The target is the DUF1493 family protein from Enterobacteriaceae.

Target sequence: MAFLTYDTRLFHDLHLFGDTAEDVLEILQREFNVDMSPFQFNKYFPAEFSKDVKYIDKLNTLLFFKLDILASKYFTSIKKKVDEIYGNYHPLTLGMIEMSIMEKKWVSPIK

Starting antibody Fv, heavy then light chain, each numbered sequentially: VH: QVQLQESGGGLVQPRGSLKLSCAASGFQFGGDSMNWVRQAPGKGLEWVARIRPKMFFGATYYADSVRDRFTISRDDSQSMLYLQMNNLKTEDTGIYYCVRNISPPYLDYWGQGTTLTVSS VL: DIQLTQSPSSLAVSAGEKVTMNCKSSQNDDSYFDFYLFVAWYRQKPGQSPKLLIYWTSKKGSGVPDRFTGSGSGTDFTLTISSVQAEDLAVYYCKQFNHGTTFGGGTKLEIK

Modelled complex:
Amino acid sequence: MAFLTYDTRLFHDLHLFGDTAEDVLEILQREFNVDMSPFQFNKYFPAEFSKDVKYIDKLNTLLFFKLDILASKYFTSIKKKVDEIYGNYHPLTLGMIEMSIMEKKWVSPIK
Amino acid sequence: QVQLQESGGGLVQPRGSLKLSCAASGFQFGGDSMNWVRQAPGKGLEWVARIRPKMFFGATYYADSVRDRFTISRDDSQSMLYLQMNNLKTEDTGIYYCVRNISPPYLDYWGQGTTLTVSS
Amino acid sequence: DIQLTQSPSSLAVSAGEKVTMNCKSSQNDDSYFDFYLFVAWYRQKPGQSPKLLIYWTSKKGSGVPDRFTGSGSGTDFTLTISSVQAEDLAVYYCKQFNHGTTFGGGTKLEIK
Repeated sequence: MAFLTYDTRLFHDLHLFGDTAEDVLEILQREFNVDMSPFQFNKYFPAEFSKDVKYIDKLNTLLFFKLDILASKYFTSIKKKVDEIYGNYHPLTLGMIEMSIMEKKWVSPIK
Repeated sequence: QVQLQESGGGLVQPRGSLKLSCAASGFQFGGDSMNWVRQAPGKGLEWVARIRPKMFFGATYYADSVRDRFTISRDDSQSMLYLQMNNLKTEDTGIYYCVRNISPPYLDYWGQGTTLTVSS
Repeated sequence: DIQLTQSPSSLAVSAGEKVTMNCKSSQNDDSYFDFYLFVAWYRQKPGQSPKLLIYWTSKKGSGVPDRFTGSGSGTDFTLTISSVQAEDLAVYYCKQFNHGTTFGGGTKLEIK
């Protein structure tokens, strides 16, 4: 089991997206009184039923059934697409969460 | 001071349709996630659907038992929550509650409920 | 999917007695966030809508009498009523924080 650090990324490392990520961010706003007005969800997370999540689910299915060992062109194509998807979302780290709590406002690394 | 008032329940035949409404007052409706929770006669609580505020583009979520048959929607300008129910089944019978989700997992304000009966 | 099991399914006690009821989550698996380990408790009196009693496992909701106490950790959670009153006749539901949006099956409390 991996341990958490301030560099741990909510989507990329913890696989939070869609509904669960939305709950976490509502907690940030409601329980910690963080002004979330500058926050842009889609820069950090895919929506629950988005095409991006469907590709990630395909890769996870292939890995669960050990189909990566077969080294198919299909697996390689899906893996490449998923890597591109992760590159399209900005990391949102636990350190950013802590900073935003301390500032009482979402501190965006993105201008 | 928060009030949630459901309406639109009634008797419907199987495969029929019905739309429930919930009028909200006493809070900033557009800033909160809203839910429908139902309760079959003599049974426990079952979460049905949730709709997120504008910050999350009104994202919607459904229990597996109602997915593709029910549609949750909201009108923030009128402070109204809706549940469109299509292809109704007898197991959909129950009391339907409009519920505010102020913070997960808090379903902190519940309406009085409106009753749906699906029977031939 | 996480299953919530409440026990007992029903019980009857005399006024003034202490009551304990339990909520057990089926699995705490691959989540990296501890907030999935929290529960809320709801009370539903006959003919009424549910009311939030306890949130974050142990914090009392607004207007909840001191006799109600929530506790627990991991997969095992407890609601305790230190001295039951006639008005506590109800079904009590637990709900796990944010996972699967699942309610427990309920515990029915009757007063002899």

The structures below, and every change in binding, are computed by a structure prediction model rather than measured, so whether any of these designs really binds is unknown.

## Step 1: heavy G31S

The substitution G31S is in CDR-H1 of the heavy chain. The modelled interface improves, and the serine is carried forward. In the starting design, Gly31 makes a hydrogen bond from its backbone to target Arg30. Ser31 is instead modelled in light contact with target Glu26 and Gln29, while light Tyr36 loses its packing against target Thr20. These contacts alone do not account for the gain. A small polar side chain may simply suit this polar stretch of the target better than a bare glycine.

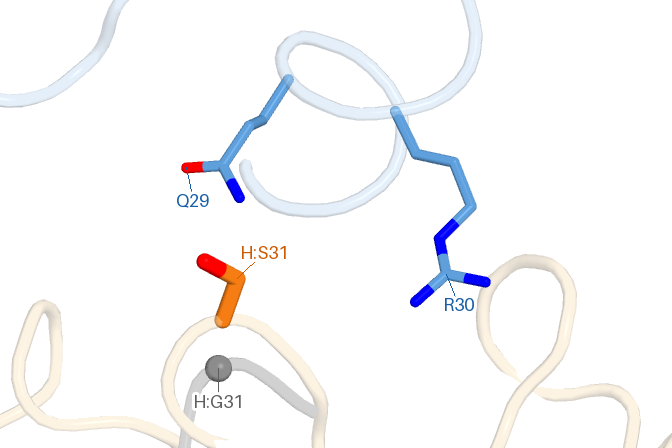
Close-up of heavy G31S with target Gln29 and Arg30; the old side chain is gray, the new one orange and the target's residues blue. Dashes in these pictures mark polar contacts in a single prediction; the text follows the consensus of the predictions, so the two can differ.

## Step 2: heavy D32Y with heavy S33T

Two neighbouring CDR-H1 residues change together, D32Y and S33T. The pair comes out ahead of the best design so far in the prediction and replaces it. Asp32 forms a salt bridge with target Arg30; Tyr32 gives up that charge pairing and lays its ring against the same arginine. Thr33 keeps the hydrogen bond that Ser33 makes to target Glu26. Elsewhere, light Trp56 gains packing and a hydrogen bond with target Glu31, while light Phe35 loses contact with target Ile27. An aromatic ring can pack well against an arginine side chain, which may offset the lost salt bridge, but the two substitutions are not tested apart.

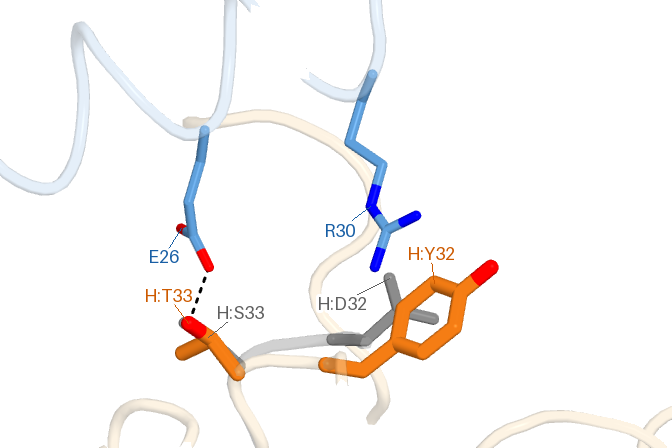
Close-up of heavy D32Y and S33T with target Glu26 and Arg30.

## Step 3: heavy F56L with light Y36L

This step combines F56L in CDR-H2 of the heavy chain with Y36L in CDR-L1 of the light chain. Predicted affinity decreases sharply, and the best design so far stands. Heavy Phe56 sits against target Glu22, Leu25, Glu26 and Phe41; Leu56 keeps the two glutamates but loses Leu25 and Phe41. Light residue 36 has no steady target contact before or after. Light Trp56 also loses its contacts with target Glu31, although heavy Pro104 gains packing on target Ile27. The contacts point towards position 56, where leucine is smaller than phenylalanine and lacks its aromatic ring, but the pair is not separated.

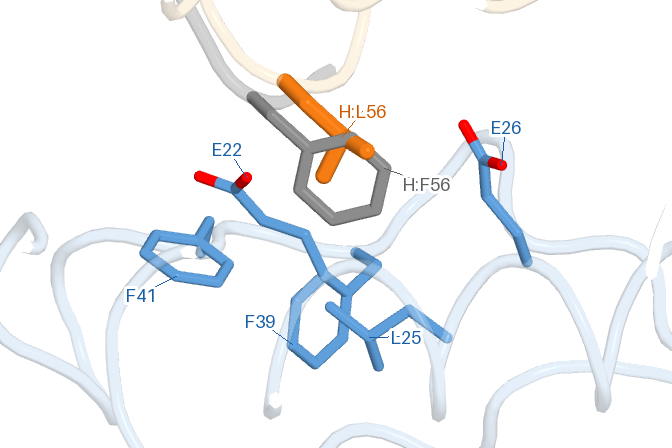
Close-up of heavy F56L with target Glu22, Leu25, Glu26, Phe39 and Phe41.

## Step 4: heavy P104L

In CDR-H3 of the heavy chain, P104L replaces one hydrophobic residue with another. The predicted effect is close to neutral, and the best design so far is unchanged. Pro104 rests against target Asp23 and Glu26, whereas Leu104 keeps only the contact with Asp23. Since both target residues are acidic, neither hydrophobic side chain can answer their charge, which may be why the exchange matters so little.

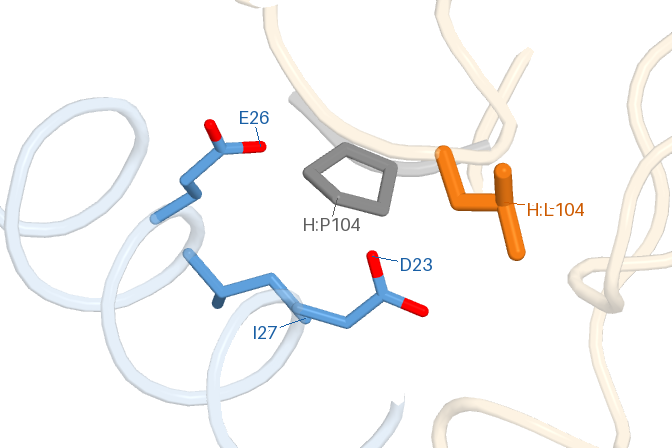
Close-up of heavy P104L with target Asp23, Glu26 and Ile27.

## Step 5: heavy P104Y with light F33N

Position 104 of the heavy chain changes again, now as P104Y, together with F33N in CDR-L1 of the light chain. The modelled interface deteriorates severely, and the pair is not kept. Before the change, heavy Pro104 touches target Asp23 and Glu26, and light Phe33 packs against target Leu14 and Leu16. The model cannot place the variant reliably, so no new contacts can be read. Polar asparagine is a poor match for two leucines, which may contribute, but the bulky tyrosine could be equally at fault.

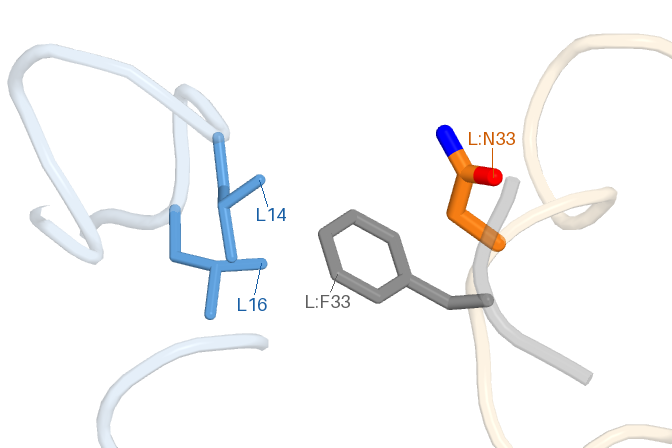
Close-up of light F33N, laid onto the earlier design's pose, with target Leu14 and Leu16.

## Step 6: heavy A59E with heavy Y106G

Both substitutions are in the heavy chain: A59E in CDR-H2 and Y106G in CDR-H3. The pair falls far behind the best design so far in the prediction and is dropped. Ala59 lies close to target Glu22 without making a substantial contact, and Tyr106 has no steady contact with the target. The variant's placement is too uncertain to show what replaces them. A glutamate at 59 would bring negative charge towards an acidic residue, a plausible source of repulsion, though the loss of Tyr106 may also matter.

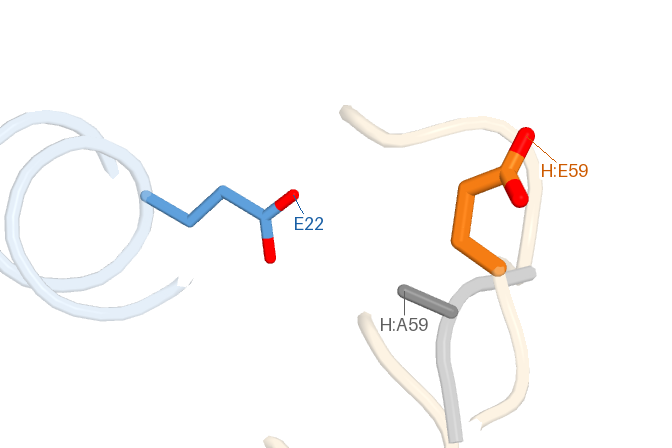
Close-up of heavy A59E with target Glu22.

## Step 7: heavy R50V with heavy Y106V

Here R50V in CDR-H2 is joined by Y106V in CDR-H3, both in the heavy chain. The predicted effect is strongly negative, so the best design so far remains in place. Arg50 forms a salt bridge with target Asp19, while Tyr106 again starts without a steady target contact. As in the previous step, the variant has no dependable modelled position. Valine carries no charge and cannot replace the salt bridge, which may explain much of the loss, but the change at Tyr106 leaves the cause open.

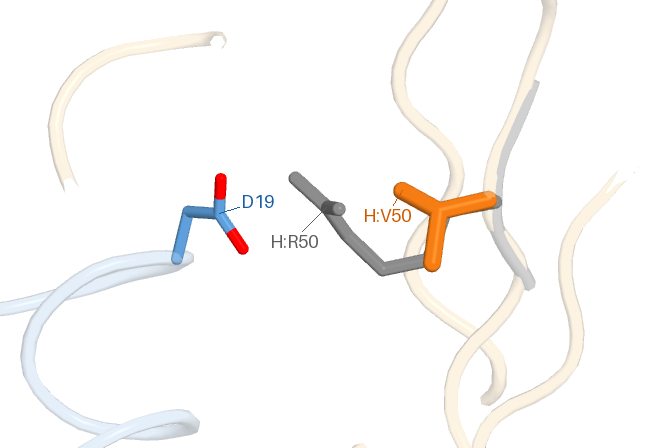
Close-up of heavy R50V, laid onto the earlier design's pose, with target Asp19.

## Step 8: heavy S103N

S103N exchanges one small polar residue for a somewhat larger one in CDR-H3 of the heavy chain. Predicted affinity decreases, and serine is retained. Ser103 both hydrogen-bonds to and packs against target Glu31; Asn103 keeps the hydrogen bond but not the packing. Light Trp56 loses its contacts with target Ile27 and Glu31, while light Phe35 gains packing on Ile27. The extra size of asparagine may disturb this neighbourhood, at a cost that the surviving hydrogen bond does not cover.

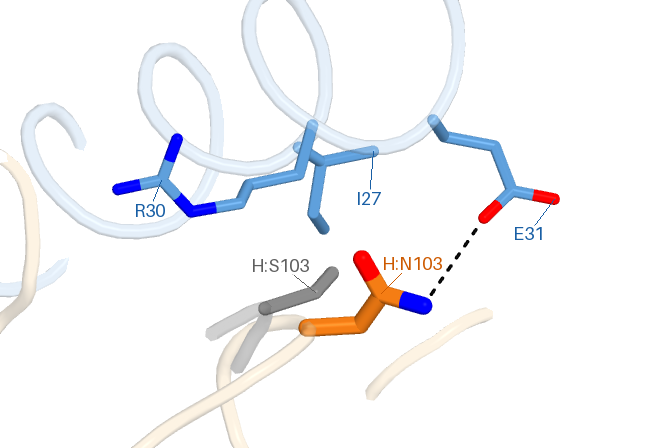
Close-up of heavy S103N with target Ile27, Arg30 and Glu31.

## Step 9: heavy F57Q

The substitution F57Q puts a polar amide in place of an aromatic ring in CDR-H2 of the heavy chain. The modelled interface scarcely changes, and the best design so far is kept. Phe57 packs against target Asn42, while Gln57 only grazes it. Heavy Ser103 loses its packing on target Glu31, and light Trp56 loses both its packing and its hydrogen bond there. Because Asn42 is itself polar, the aromatic ring may have gained little from it.

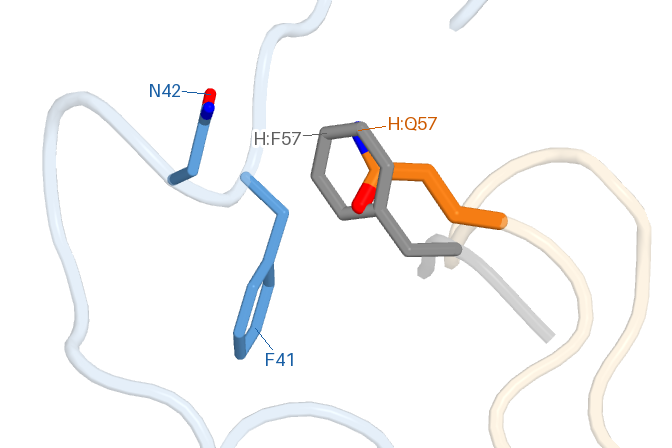
Close-up of heavy F57Q with target Phe41 and Asn42.

## Step 10: heavy P104G with light Y32F

P104G in CDR-H3 of the heavy chain is paired with Y32F in CDR-L1 of the light chain. The pair comes out ahead in the prediction and becomes the best design so far. Its contacts look lighter, not stronger: heavy Pro104 packs on target Asp23 and Glu26, whereas Gly104 only skims them and Ile27. Light Tyr32 packs on target Leu14, and Phe32 passes near Leu14, Leu16 and Thr20. The contacts therefore do not explain the gain. Losing the tyrosine's hydroxyl may suit the leucines, but neither substitution can be credited alone.

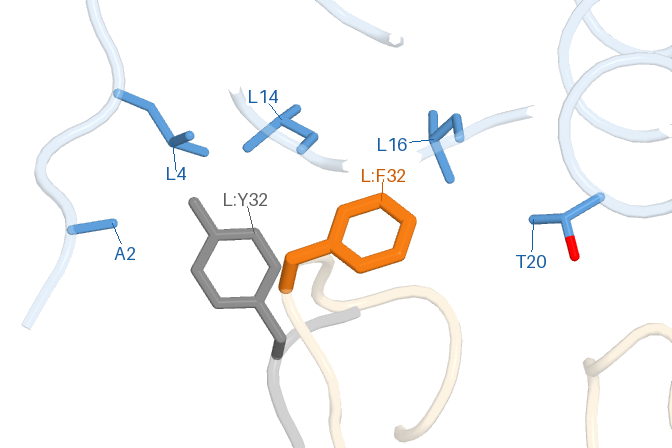
Close-up of light Y32F with target Ala2, Leu4, Leu14, Leu16 and Thr20.

## Step 11: heavy I102L

I102L swaps two hydrophobic residues of the same size in CDR-H3 of the heavy chain. There is no clear predicted gain or loss, and isoleucine stays. Both Ile102 and Leu102 make only slight contact with target Arg30, although neighbouring Ser103 gains packing on that arginine. The similarity of the two side chains fits the flat result.

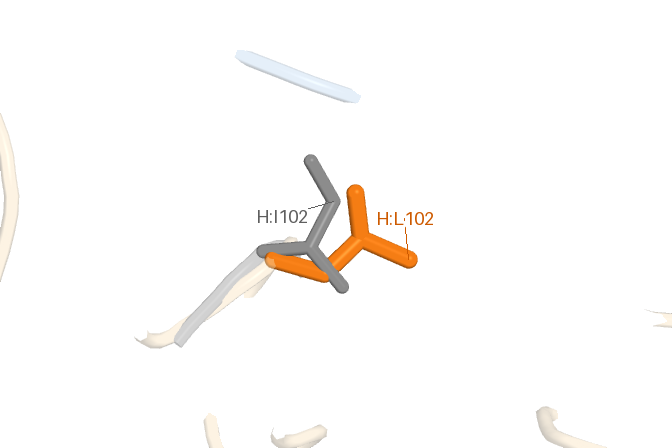
Close-up of heavy I102L; no target residue is close enough to be drawn.

## Step 12: heavy S103N with light F97H

S103N returns in the heavy chain, this time with F97H in CDR-L3 of the light chain. The prediction places the pair level with the best design so far, which is left as it was. Heavy Asn103 preserves the hydrogen bond to target Glu31. Light Phe97 packs on target Ile27, while His97 turns to target Asp23, with both packing and a hydrogen bond. Light Phe35 also gains packing on target Val24. A polar contact with an acidic residue may compensate for the lost hydrophobic one, though the changed background could also explain why asparagine costs less here than in step 8.

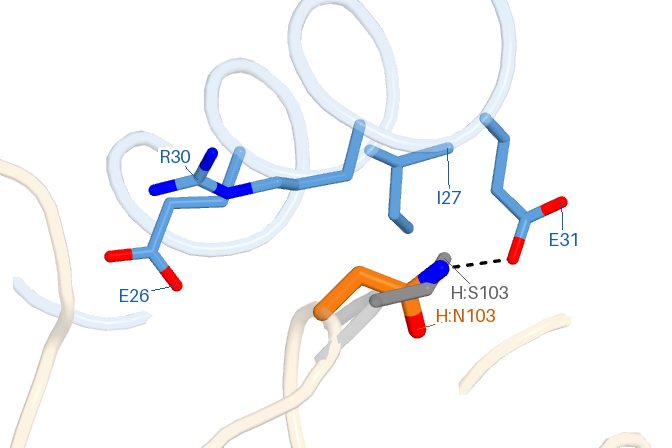
Close-up of heavy S103N with target Glu26, Ile27, Arg30 and Glu31.

## Step 13: light F32I with light F35I

Two CDR-L1 phenylalanines of the light chain become isoleucines, F32I and F35I. Predicted affinity holds about steady, and the phenylalanines remain. Phe32 lightly touches target Leu14, Leu16 and Thr20, whereas Ile32 packs on target Met1. Residue 35 has no steady target contact in either form. Both replacements stay hydrophobic, which may be enough at this edge of the interface.

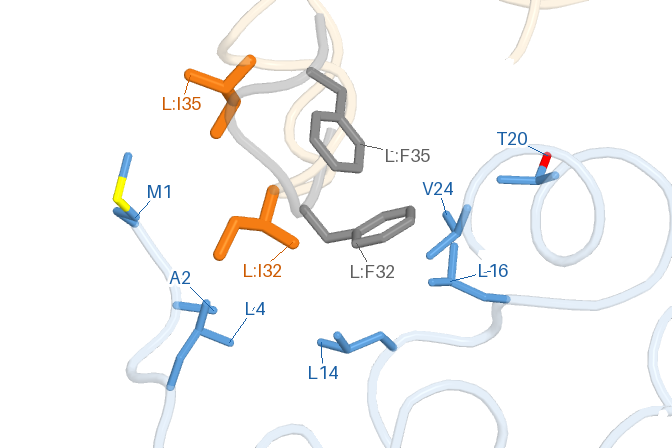
Close-up of light F32I and F35I with target Met1, Ala2, Leu4, Leu14, Leu16, Thr20 and Val24.

## Step 14: heavy M55V

M55V shortens a hydrophobic side chain in CDR-H2 of the heavy chain. The modelled interface deteriorates greatly, and methionine is kept. Met55 lightly contacts target Gln29, Met36 and Phe41, while Val55 packs on Met36 alone. Light Lys59 also loses its salt bridge with target Glu31. Valine's shorter reach may be part of the reason, but these contacts do not fully explain so large a drop.

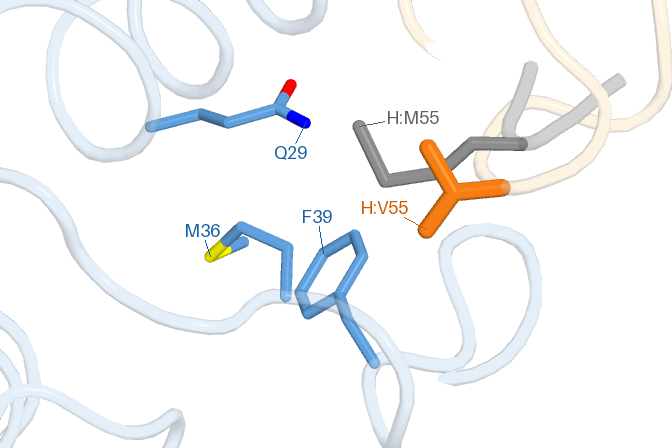
Close-up of heavy M55V with target Gln29, Met36 and Phe39.

## The final design and its lessons

The overall best is the design from step 10, with heavy G31S, D32Y, S33T and P104G and light Y32F. Its modelled interface is far better than the starting one, with moderate confidence in the predicted contacts.

Final design, heavy then light chain: VH: QVQLQESGGGLVQPRGSLKLSCAASGFQFGSYTMNWVRQAPGKGLEWVARIRPKMFFGATYYADSVRDRFTISRDDSQSMLYLQMNNLKTEDTGIYYCVRNISGPYLDYWGQGTTLTVSS VL: DIQLTQSPSSLAVSAGEKVTMNCKSSQNDDSFFDFYLFVAWYRQKPGQSPKLLIYWTSKKGSGVPDRFTGSGSGTDFTLTISSVQAEDLAVYYCKQFNHGTTFGGGTKLEIK

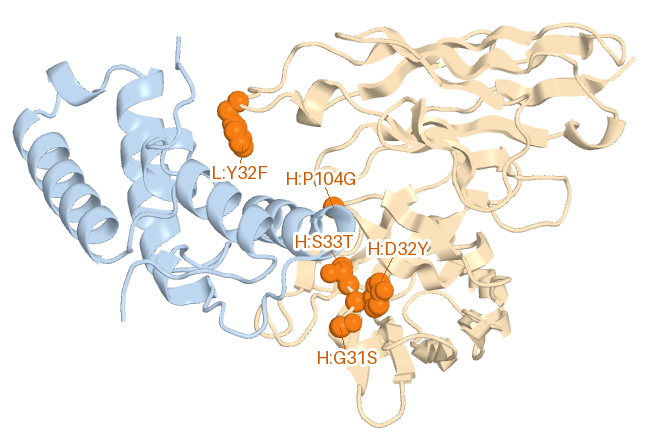
The whole final complex, with the target pale blue, the binder pale orange and the side chains that differ from the start as orange spheres.

The predictions favor a binder that brings positive charge to the target's acidic helical face. Heavy Arg52 is modelled in salt bridges with target Asp19, Glu22, Asp23 and Glu26, and heavy Arg50 with Asp19. Arg52 is never varied, and Arg50 is lost only alongside Tyr106, so their importance is inferred. Light Lys59 adds a salt bridge to Glu31. Acidic side chains facing these residues are best avoided, as A59E suggests without proving it.

Beside the charges, the target appears to want large hydrophobic groups: heavy Phe56 against Leu25 and Phe41, and light Phe33 against Leu16. Replacing either goes badly, though each time with a second substitution. The case for keeping heavy Met55 is clearer, since M55V fails alone. In CDR-H1, small polar Ser31, aromatic Tyr32 against Arg30 and hydrogen-bonding Thr33 are favored, the last two only as a pair.

Other positions look more forgiving. Heavy 57 accepts glutamine and heavy 102 accepts leucine, while light 32 and 35 together accept isoleucine. Heavy 104 tolerates leucine and does well as glycine alongside light Phe32, but tyrosine there is doubtful. Serine is the safer choice at heavy 103, and heavy Tyr106 is best left alone, since both steps that replace it fail badly for reasons that remain unseparated.